The target was a B box-type domain-containing protein from the Asgard group of archaea, possibly a single domain of a longer chain.

Target sequence: MYHVAASSCEICGEDEMHLVSCKMCGAYVCPQCVTHDTQLCLNCVEARCQICGEYLASRACNICGRLVCEDHGMKVDESTICDYCRKREA

The site spanned helices, strands and loops, with acidic and basic side chains alongside small residues and accessible backbone. The binder was an antibody Fv.

Starting design: VH: QVQLVQSGAEVKKPGASVKVSCKASGYSLYAAFVHWVRQAPGQGLEWMGTIIVLFGMTNYAQKFQGRVSMTRDTSTSTVYMELSSLRYEDTAVYYCARPPPRLRASDPNISPTAMAYWGQGTLVTVSS VL: QSVLTQPASVSGSPGQSITISCTGTSSDIGRYDLVSWYQQHPGKAPKLMIYEVSKRPSGVSSRFSGSKSGNTASLTISGLQAEDEADYYCFSRASDLTWVFGGGTKLTVL

This is the structural model for those sequences.
């Protein structure tokens, strides 16, 4: 898991002897740029689906702007409506 | 921690363009939803548009369609707002603003209306 | 275009409660729970006080509360203090990923 060769963190750019790979995107990052519990780089943490947290977002909700994966965003023509906004569309 | 640092004040002539930068420090803008908001002297807040950095998607207020361009440079964690064909009434402080970044898996799911982080503002003065 | 109407000014005495209204339409305020409120002191950037109608970010006093009824959102400030004197703006969705501020309300504390 750890790579001991001198390399730069792909997020912050600092040189680091102990880079960790992101389990979602494979980027090599320093310990400050990866989550302790899930081993996700900070870019992936922010870019994942805001409903489930399990997949990278592929769209933004046309109502609220939340980032969502294919499973949690209903596609209506050219638009995407996330599960939160769809439930409120009564 | 999360800071948005904007480019410095500008003085422009009518008909010119201005490009304001907004750079994140302490955190990436990779998947940020960034708003641009301006405020003329003695006036209220005016929403100009958004960029969703992850997709490069932009949405502009109708008033600014055709004159505003919002762009990104993900390698430098910077977003830009360019306003062209400047008029005297474009004199204002221009702000970038964003909702809280999600830094942990357990962080709350907050809508883009929660502009918790604001840049310091950039004064653009349009004068002859 | 969506227009959010706020009173131009409101006033109150220290210790009292005041409410600032923000009236839109059934296509914006009345349709979505996406209203936020911003406080702005002179010369400063706005500060988020309320998001998603009634949610309060950490660090914001529980004296500030938000609600919505029909096409009107409300910001209520209880236990009014001198430092609450500021301009207040509502902010809501207007149309497909576009947004609008209300005109702003100047709050004066006697």
């Amino acid at each position: 898991m750890y790579h001991v060769a001198a390399s730069s963190c792909e997020i912050c750019g600092e040189d680091e002897m102990h880079l960790v790979s992101c389990k979602m995107c494979g980027a090599y990052v320093c310990p400050q740029c990866v989550t302790h519990d899930t081993q996700l780089c900070l870019n992936c943490v922010e870019a994942r689906c805001q409903i489930c947290g399990e997949y990278l977002a592929s769209r933004a909700c046309n109502i609220c702007g939340r980032l969502v994966c294919e499973d949690h965003g209903m596609k209506v023509d050219e638009s995407t409506i996330c599960d939160y906004c769809r439930k409120r569309e009564a | 921690q999360v800071q948005l640092v904007q480019s410095g004040a500008e003085v422009k002539k009518p008909g010119a363009s201005v490009k304001v930068s907004c750079k994140a420090s302490g955190y990436s803008l990779y998947a940020a939803f960034v708003h641009w908001v301006r405020q003329a002297p003695g006036q209220g807040l005016e929403w100009m548009g958004t960029i969703i950095v992850l997709f490069g998607m932009t949405n502009y207020a109708q008033k600014f369609q055709g004159r505003v361009s919002m762009t990104r440079d993900t390698s430098t964690s910077t977003v830009y707002m360019e306003l062209s064909s400047l008029r005297y009434e474009d004199t204002a402080v221009y702000y970038c603003a964003r909702p809280p970044p999600r830094l942990r898996a357990s962080d709350p799911n907050i809508s883009p209306t929660a502009m918790a982080y604001w840049g310091q503002g950039t004064l653009v003065t349009v004068s002859s | 275009q969506s227009v959010l109407t706020q009173p131009a000014s409101v006033s109150g005495s220290p210790g009292q409660s005041i409410t600032i209204s923000c009236t839109g339409t059934s296509s914006d305020i009345g349709r979505y729970d996406l209203v936020s409120w911003y406080q702005q002191h002179p010369g400063k950037a706005p500060k988020l006080m309320i998001y998603e109608v009634s949610k309060r970010p950490s660090g914001v006093s529980s004296r500030f509360s938000g609600s919505k009824s029909g096409n009107t959102a409300s910001l209520t400030i209880s236990g009014l203090q001198a430092e609450d004197e500021a301009d207040y703006y509502c902010f809501s969705r207007a149309s497909d990923l576009t947004w609008v501020f209300g005109g702003g309300t100047k709050l004066t504390v006697l």

Numbering runs sequentially along each chain. Binder residues are marked VH or VL, and unmarked residues belong to the target. At the start, CDR-H1 lay against the helical stretch from Leu42 to Ala47, CDR-H3 and VL surrounded Asn62 to Arg66, and CDR-L1 reached Arg88 and Glu89.

All structures and binding outcomes here were computed, and none came from an assay. A script made each mutant from the best design so far, called the working design.

## Mutant 1

With the starting design as the baseline, VH A31S + VH L103M + VL D96K lowered predicted affinity. VH Ala31 had rested against Glu46 and Ala47, whereas VH Leu103 and VL Asp96 only grazed the target. The mutant could not be placed reliably, so the cause remained unclear and the starting design was kept.

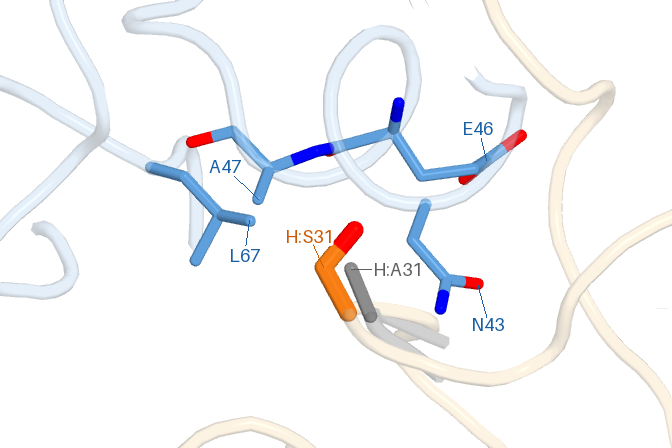
VH A31S, with the old side chain gray, the new one orange, and target residues Asn43, Glu46, Ala47 and Leu67 blue. Here and below, any dashes link polar atoms that lie close in one sampled model; the discussion ignores those that don't recur across predictions.

## Mutant 2

When VH Y27W + VH F33N was made in CDR-H1, predicted binding went up. VH Trp27 covered Leu42 as the tyrosine had, while VH Asn33 largely gave up the phenylalanine's contact with Gly65. Hydrogen bonds shifted elsewhere, with VL Glu52 now reaching Tyr84. The broader indole may have suited Leu42, but neither edit was tested alone. Both entered the working design.

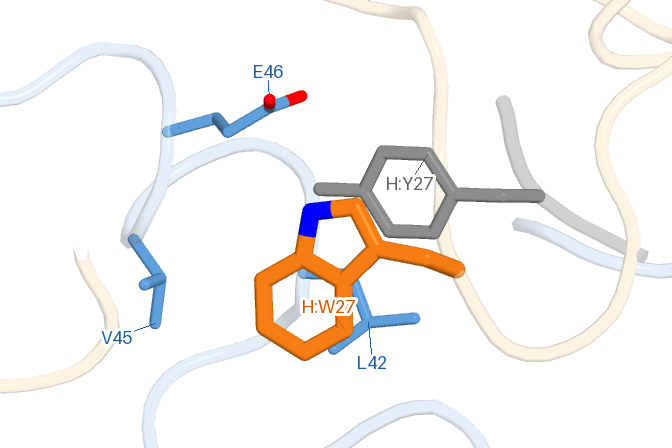
VH Y27W beside target Leu42, Val45 and Glu46.

## Mutant 3

The VH S28G + VL L97I mutant showed reduced predicted binding and was dropped. In CDR-L3, isoleucine met Asn62 much as leucine had. Glycine, lacking a hydroxyl, lost the hydrogen bond from VH Ser28 to Asn43, which seemed the likelier cost.

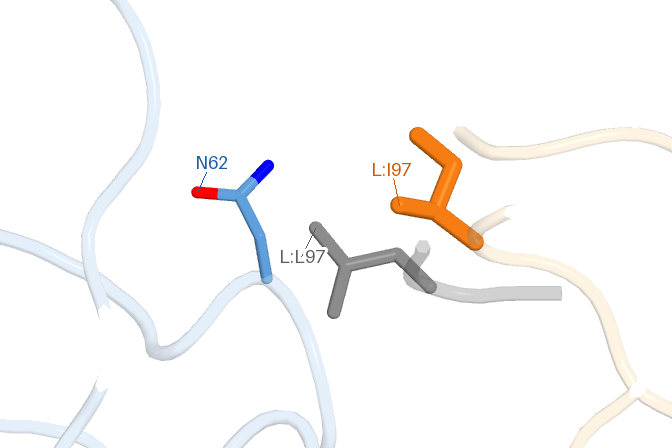
VL L97I near target Asn62, with the old binder overlaid on the new pose.

## Mutant 4

Against the working design, VH W27Y + VH R102N + VH N109P kept predicted affinity near baseline. The restored VH Tyr27 hydrogen-bonded to Glu46. In CDR-H3, however, VH Asn102 lost the arginine's bond to the Gln50 backbone, and VH Pro109 leaned on Gln50 without the former bonds to it and Arg66. Gains and losses may have cancelled, and the edits were not kept.

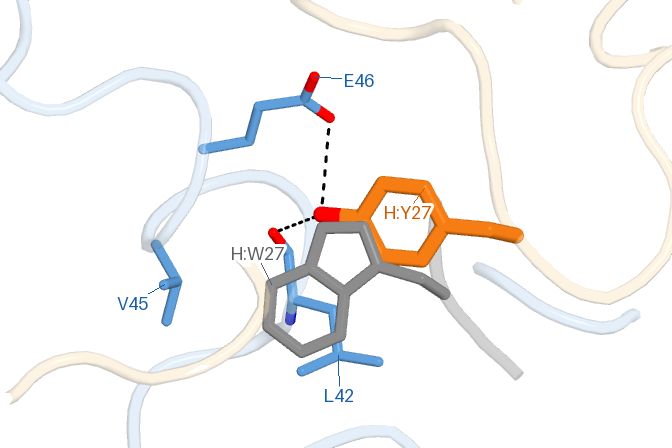
VH W27Y beside target Leu42, Val45 and Glu46.

## Mutant 5

With VH S111R + VL L34V in place, modelled binding went down. The shorter VL Val34 in CDR-L1 still touched Cys64 but no longer reached Ile63. VH Arg111 brought positive charge near Arg66 while making little contact, and VH Trp27 came away from Leu42. Poorer packing or repulsion could have been responsible, and neither edit was retained.

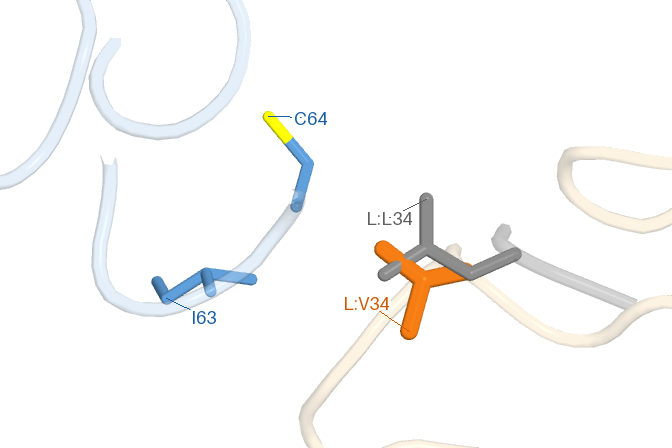
VL L34V beside target Ile63 and Cys64.

## Mutant 6

The VH F55L + VL L34T mutant showed greatly reduced predicted binding and was discarded. In CDR-H2, VH Phe55 had lain along the strand residues Ser58 and Arg59, while VL Leu34 had covered Ile63 and Cys64. No dependable pose emerged, but both edits removed nonpolar surface that these patches plausibly needed.

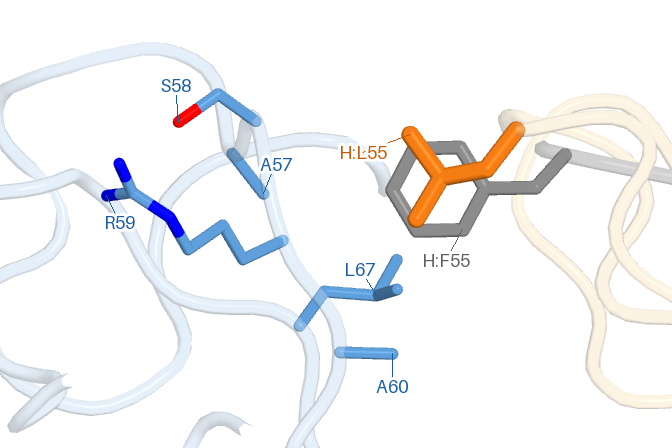
VH F55L with target Ala57 to Ala60 and Leu67.

## Mutant 7

Relative to the working design, VH P101E + VL E52I sharply lowered predicted affinity. In CDR-L2, VL Glu52 had formed a salt bridge with Arg66 and a hydrogen bond with Tyr84, which an isoleucine side chain cannot supply. VH Glu101 put an acid where proline had skirted Glu46. Either change could have hurt, though the pose was too uncertain to tell. Both were set aside.

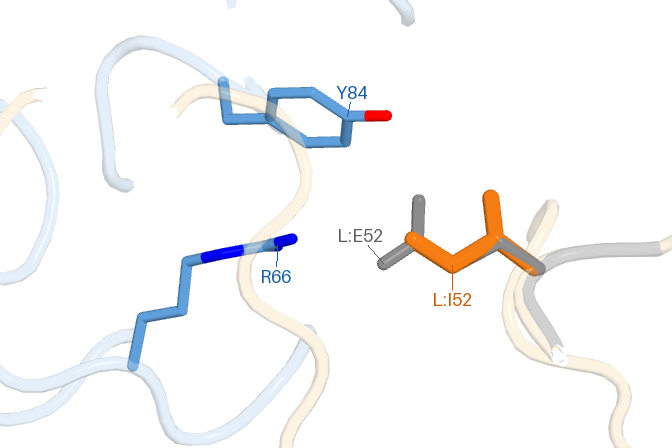
VL E52I near target Arg66 and Tyr84, with the mutant overlaid on the earlier pose.

## Mutant 8

When VH S28V + VH Y30S + VH I52A was introduced, computed binding fell steeply. VH Ser28 had hydrogen-bonded to Asn43, VH Tyr30 had covered Asn43 and Ala47, and VH Ile52 had only brushed Ala60 and Leu67. Without a reliable pose, a loosened hold on the helix could only be inferred. The working design stood.

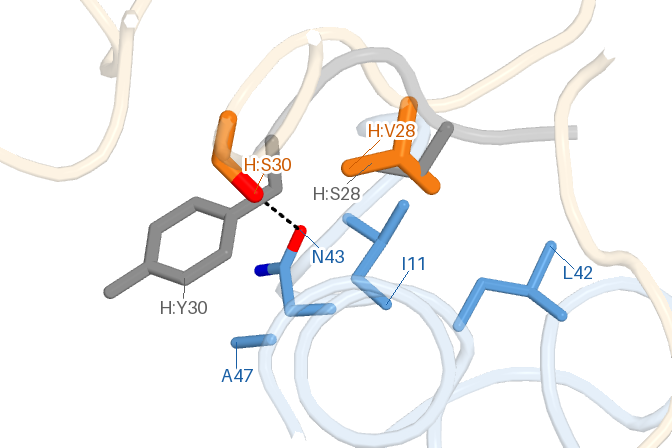
VH S28V + VH Y30S with target Ile11, Leu42, Asn43 and Ala47.

## Mutant 9

The VL E52K + VL D96E mutant showed weaker predicted binding and was not adopted. VL Lys52 replaced the salt bridge to Arg66 with a like-charge encounter, and VH Asn109 also let go of that arginine. The longer VL Glu96 in CDR-L3 gained a hydrogen bond to Asn62, apparently too little to compensate.

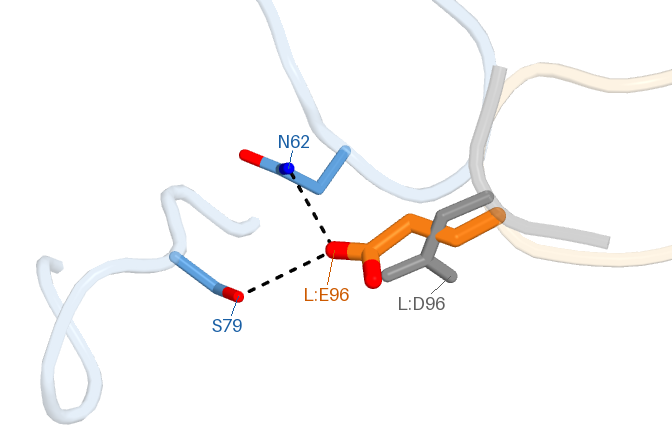
VL D96E beside target Asn62 and Ser79.

## Mutant 10

Compared with the working design, VH L29I + VH P112H greatly lowered predicted affinity. VH residue 29 made no lasting target contact in either form. VH Pro112 had fitted against Cys64, Gly65 and Arg66, but histidine touched only Arg66, and VH Asn109 lost its bonds there. The compact proline probably matched this surface better, although an indirect effect of VH Ile29 remained possible. Both edits were dropped.

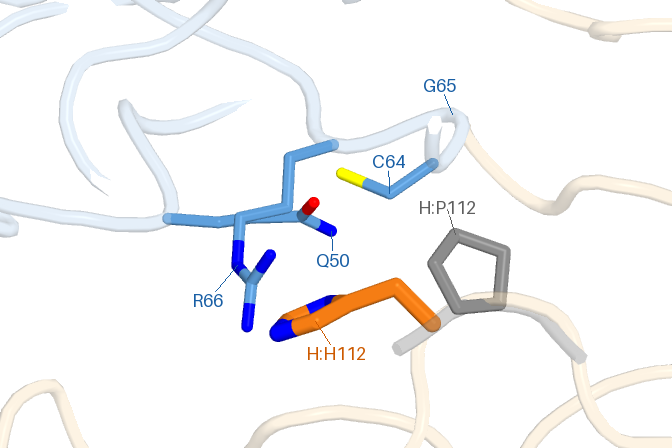
VH P112H with target Gln50, Cys64, Gly65 and Arg66.

## Mutant 11

Once VH Y30H + VL D96I was made, predicted binding declined. The smaller ring of VH His30 stayed on Asn43 but lost Ala47, while VL Ile96 settled against Asn62. Reduced coverage of the helix may have outweighed that new contact, and the mutant was left behind.

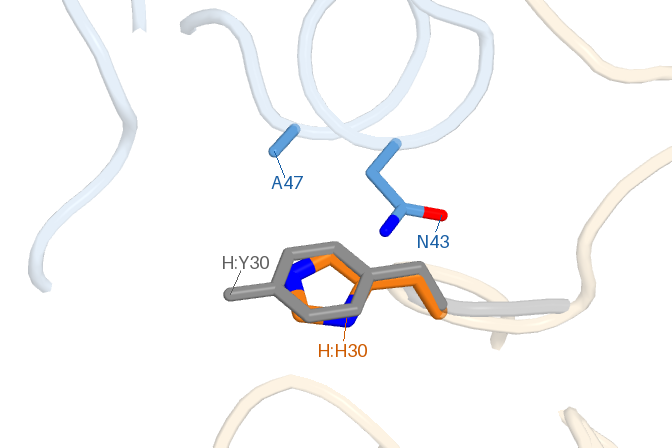
VH Y30H beside target Asn43 and Ala47.

## Mutant 12

The VL D96Y + VL L97G mutant showed reduced modelled binding and was rejected. VL Tyr96 found no stable partner, and VL Gly97 lacked the side chain that had rested on Asn62. Lost packing, perhaps with a more flexible CDR-L3, offered a plausible explanation.

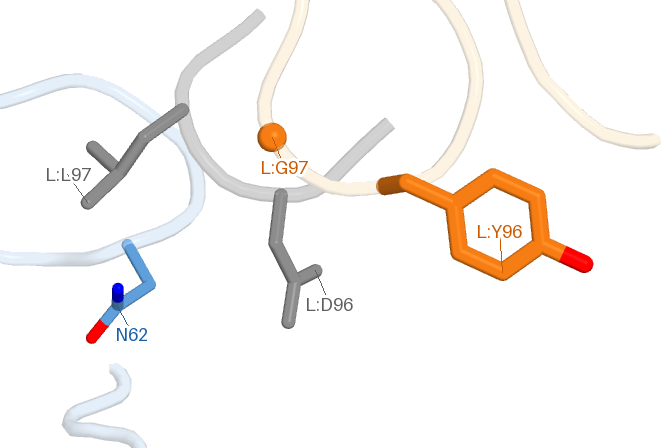
VL D96Y + VL L97G near target Asn62, with the old binder overlaid on the new pose.

## Mutant 13

With the working design as the baseline, VH R102N + VH I110L + VL R93H raised predicted affinity, and all three edits were carried forward. VH Asn102 exchanged a bond to the Gln50 backbone for one to the Arg48 backbone and met Glu46. The main chain of VH Leu110 bonded to Arg66, while VL His93 held Ile63 but lost the bond to Asn62. Shedding positive charge near the target's arginines may have helped. However, VH R102N had also appeared in mutant 4 without a net gain, so no single edit could be credited.

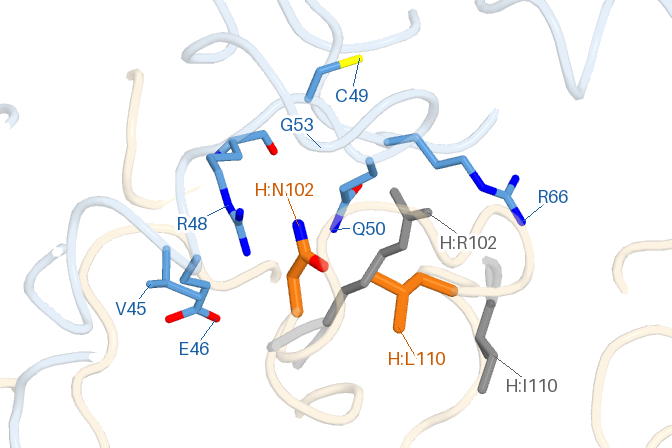
VH R102N + VH I110L with target residues including Glu46, Arg48, Gln50 and Arg66.

## Mutant 14

When VH N102K + VL E52Q was made, predicted binding went down. VH Lys102 lost the asparagine's contacts with Glu46 and the Arg48 backbone. VL Gln52 reduced the Arg66 salt bridge to a neutral hydrogen bond and left Tyr84. Either loss could have accounted for the decline, and neither edit was kept.

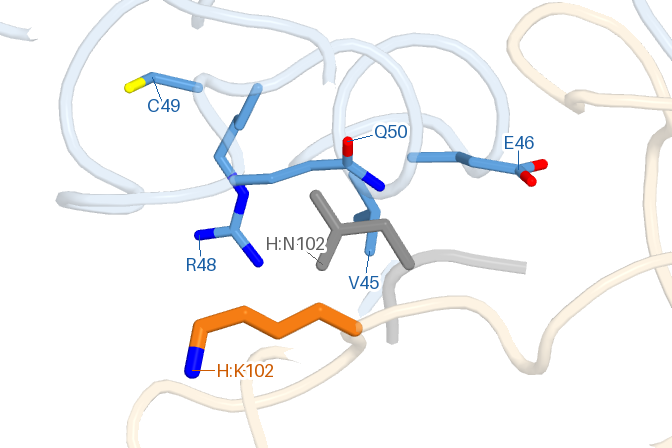
VH N102K with target Val45, Glu46 and Arg48 to Gln50.

## Mutant 15

The VH S28T + VH P101L mutant showed improved predicted binding and became the working design. VH Thr28 preserved the hydrogen bond to Asn43 and, with its extra methyl group, also nestled against Leu42 and Glu46. VH Leu101 remained as peripheral to Glu46 as proline had been. The contacts pointed to threonine, though removing proline could also have relaxed CDR-H3.

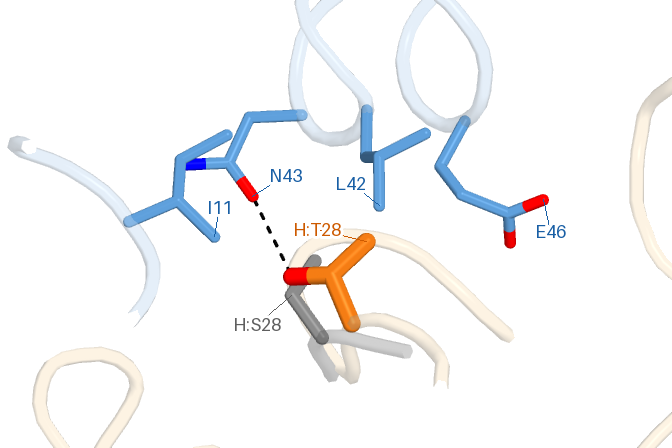
VH S28T with target Ile11, Leu42, Asn43 and Glu46.

## What the predictions favored

Mutant 15 was the best design overall, with far better predicted binding than the start and a moderately confident interface. It carried VH Y27W + S28T + F33N + P101L + R102N + I110L, together with VL R93H.

Final design: VH: QVQLVQSGAEVKKPGASVKVSCKASGWTLYAANVHWVRQAPGQGLEWMGTIIVLFGMTNYAQKFQGRVSMTRDTSTSTVYMELSSLRYEDTAVYYCARPPLNLRASDPNLSPTAMAYWGQGTLVTVSS VL: QSVLTQPASVSGSPGQSITISCTGTSSDIGRYDLVSWYQQHPGKAPKLMIYEVSKRPSGVSSRFSGSKSGNTASLTISGLQAEDEADYYCFSHASDLTWVFGGGTKLTVL

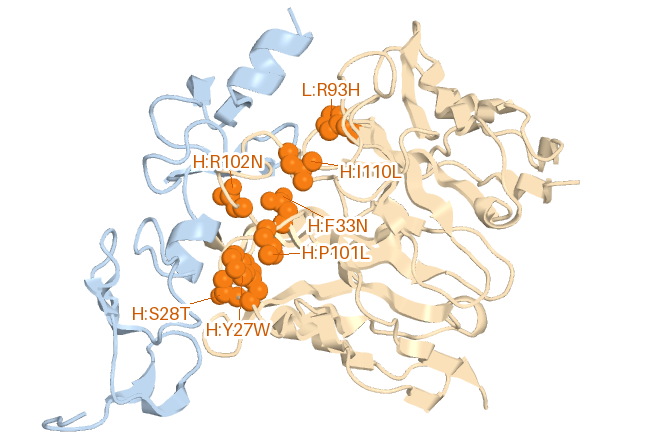
The final complex, with the target pale blue, the binder pale orange, and side chains that differ from the start as orange spheres.

Because edits always came in groups, preferences at single positions remained inferences. Along the Leu42 to Ala47 stretch, the predictions favored large aromatics at VH 27 and 30, a small hydroxyl-bearing residue at VH 28, and a neutral amide at VH 102 to engage nearby backbone. Across the central strands and loop, they favored an aromatic at VH 55, compact proline at VH 112 and leucine's reach at VL 34 and 97, with VH Asn33 and VL His93 bonding to the target's main chain.

The modelled interface also paired opposite charges. An acid at VL 52 facing Arg66 was the best supported, while the untested VH Arg98, VL Arg31 and VL Asp33 paired with Glu46, Glu89 and Arg88, respectively. The predictions argued against removing the VL 52 acid, adding positive charge near Arg66, or trimming the side chains that covered the helix, the Ser58 strand and the Asn62 to Cys64 loop.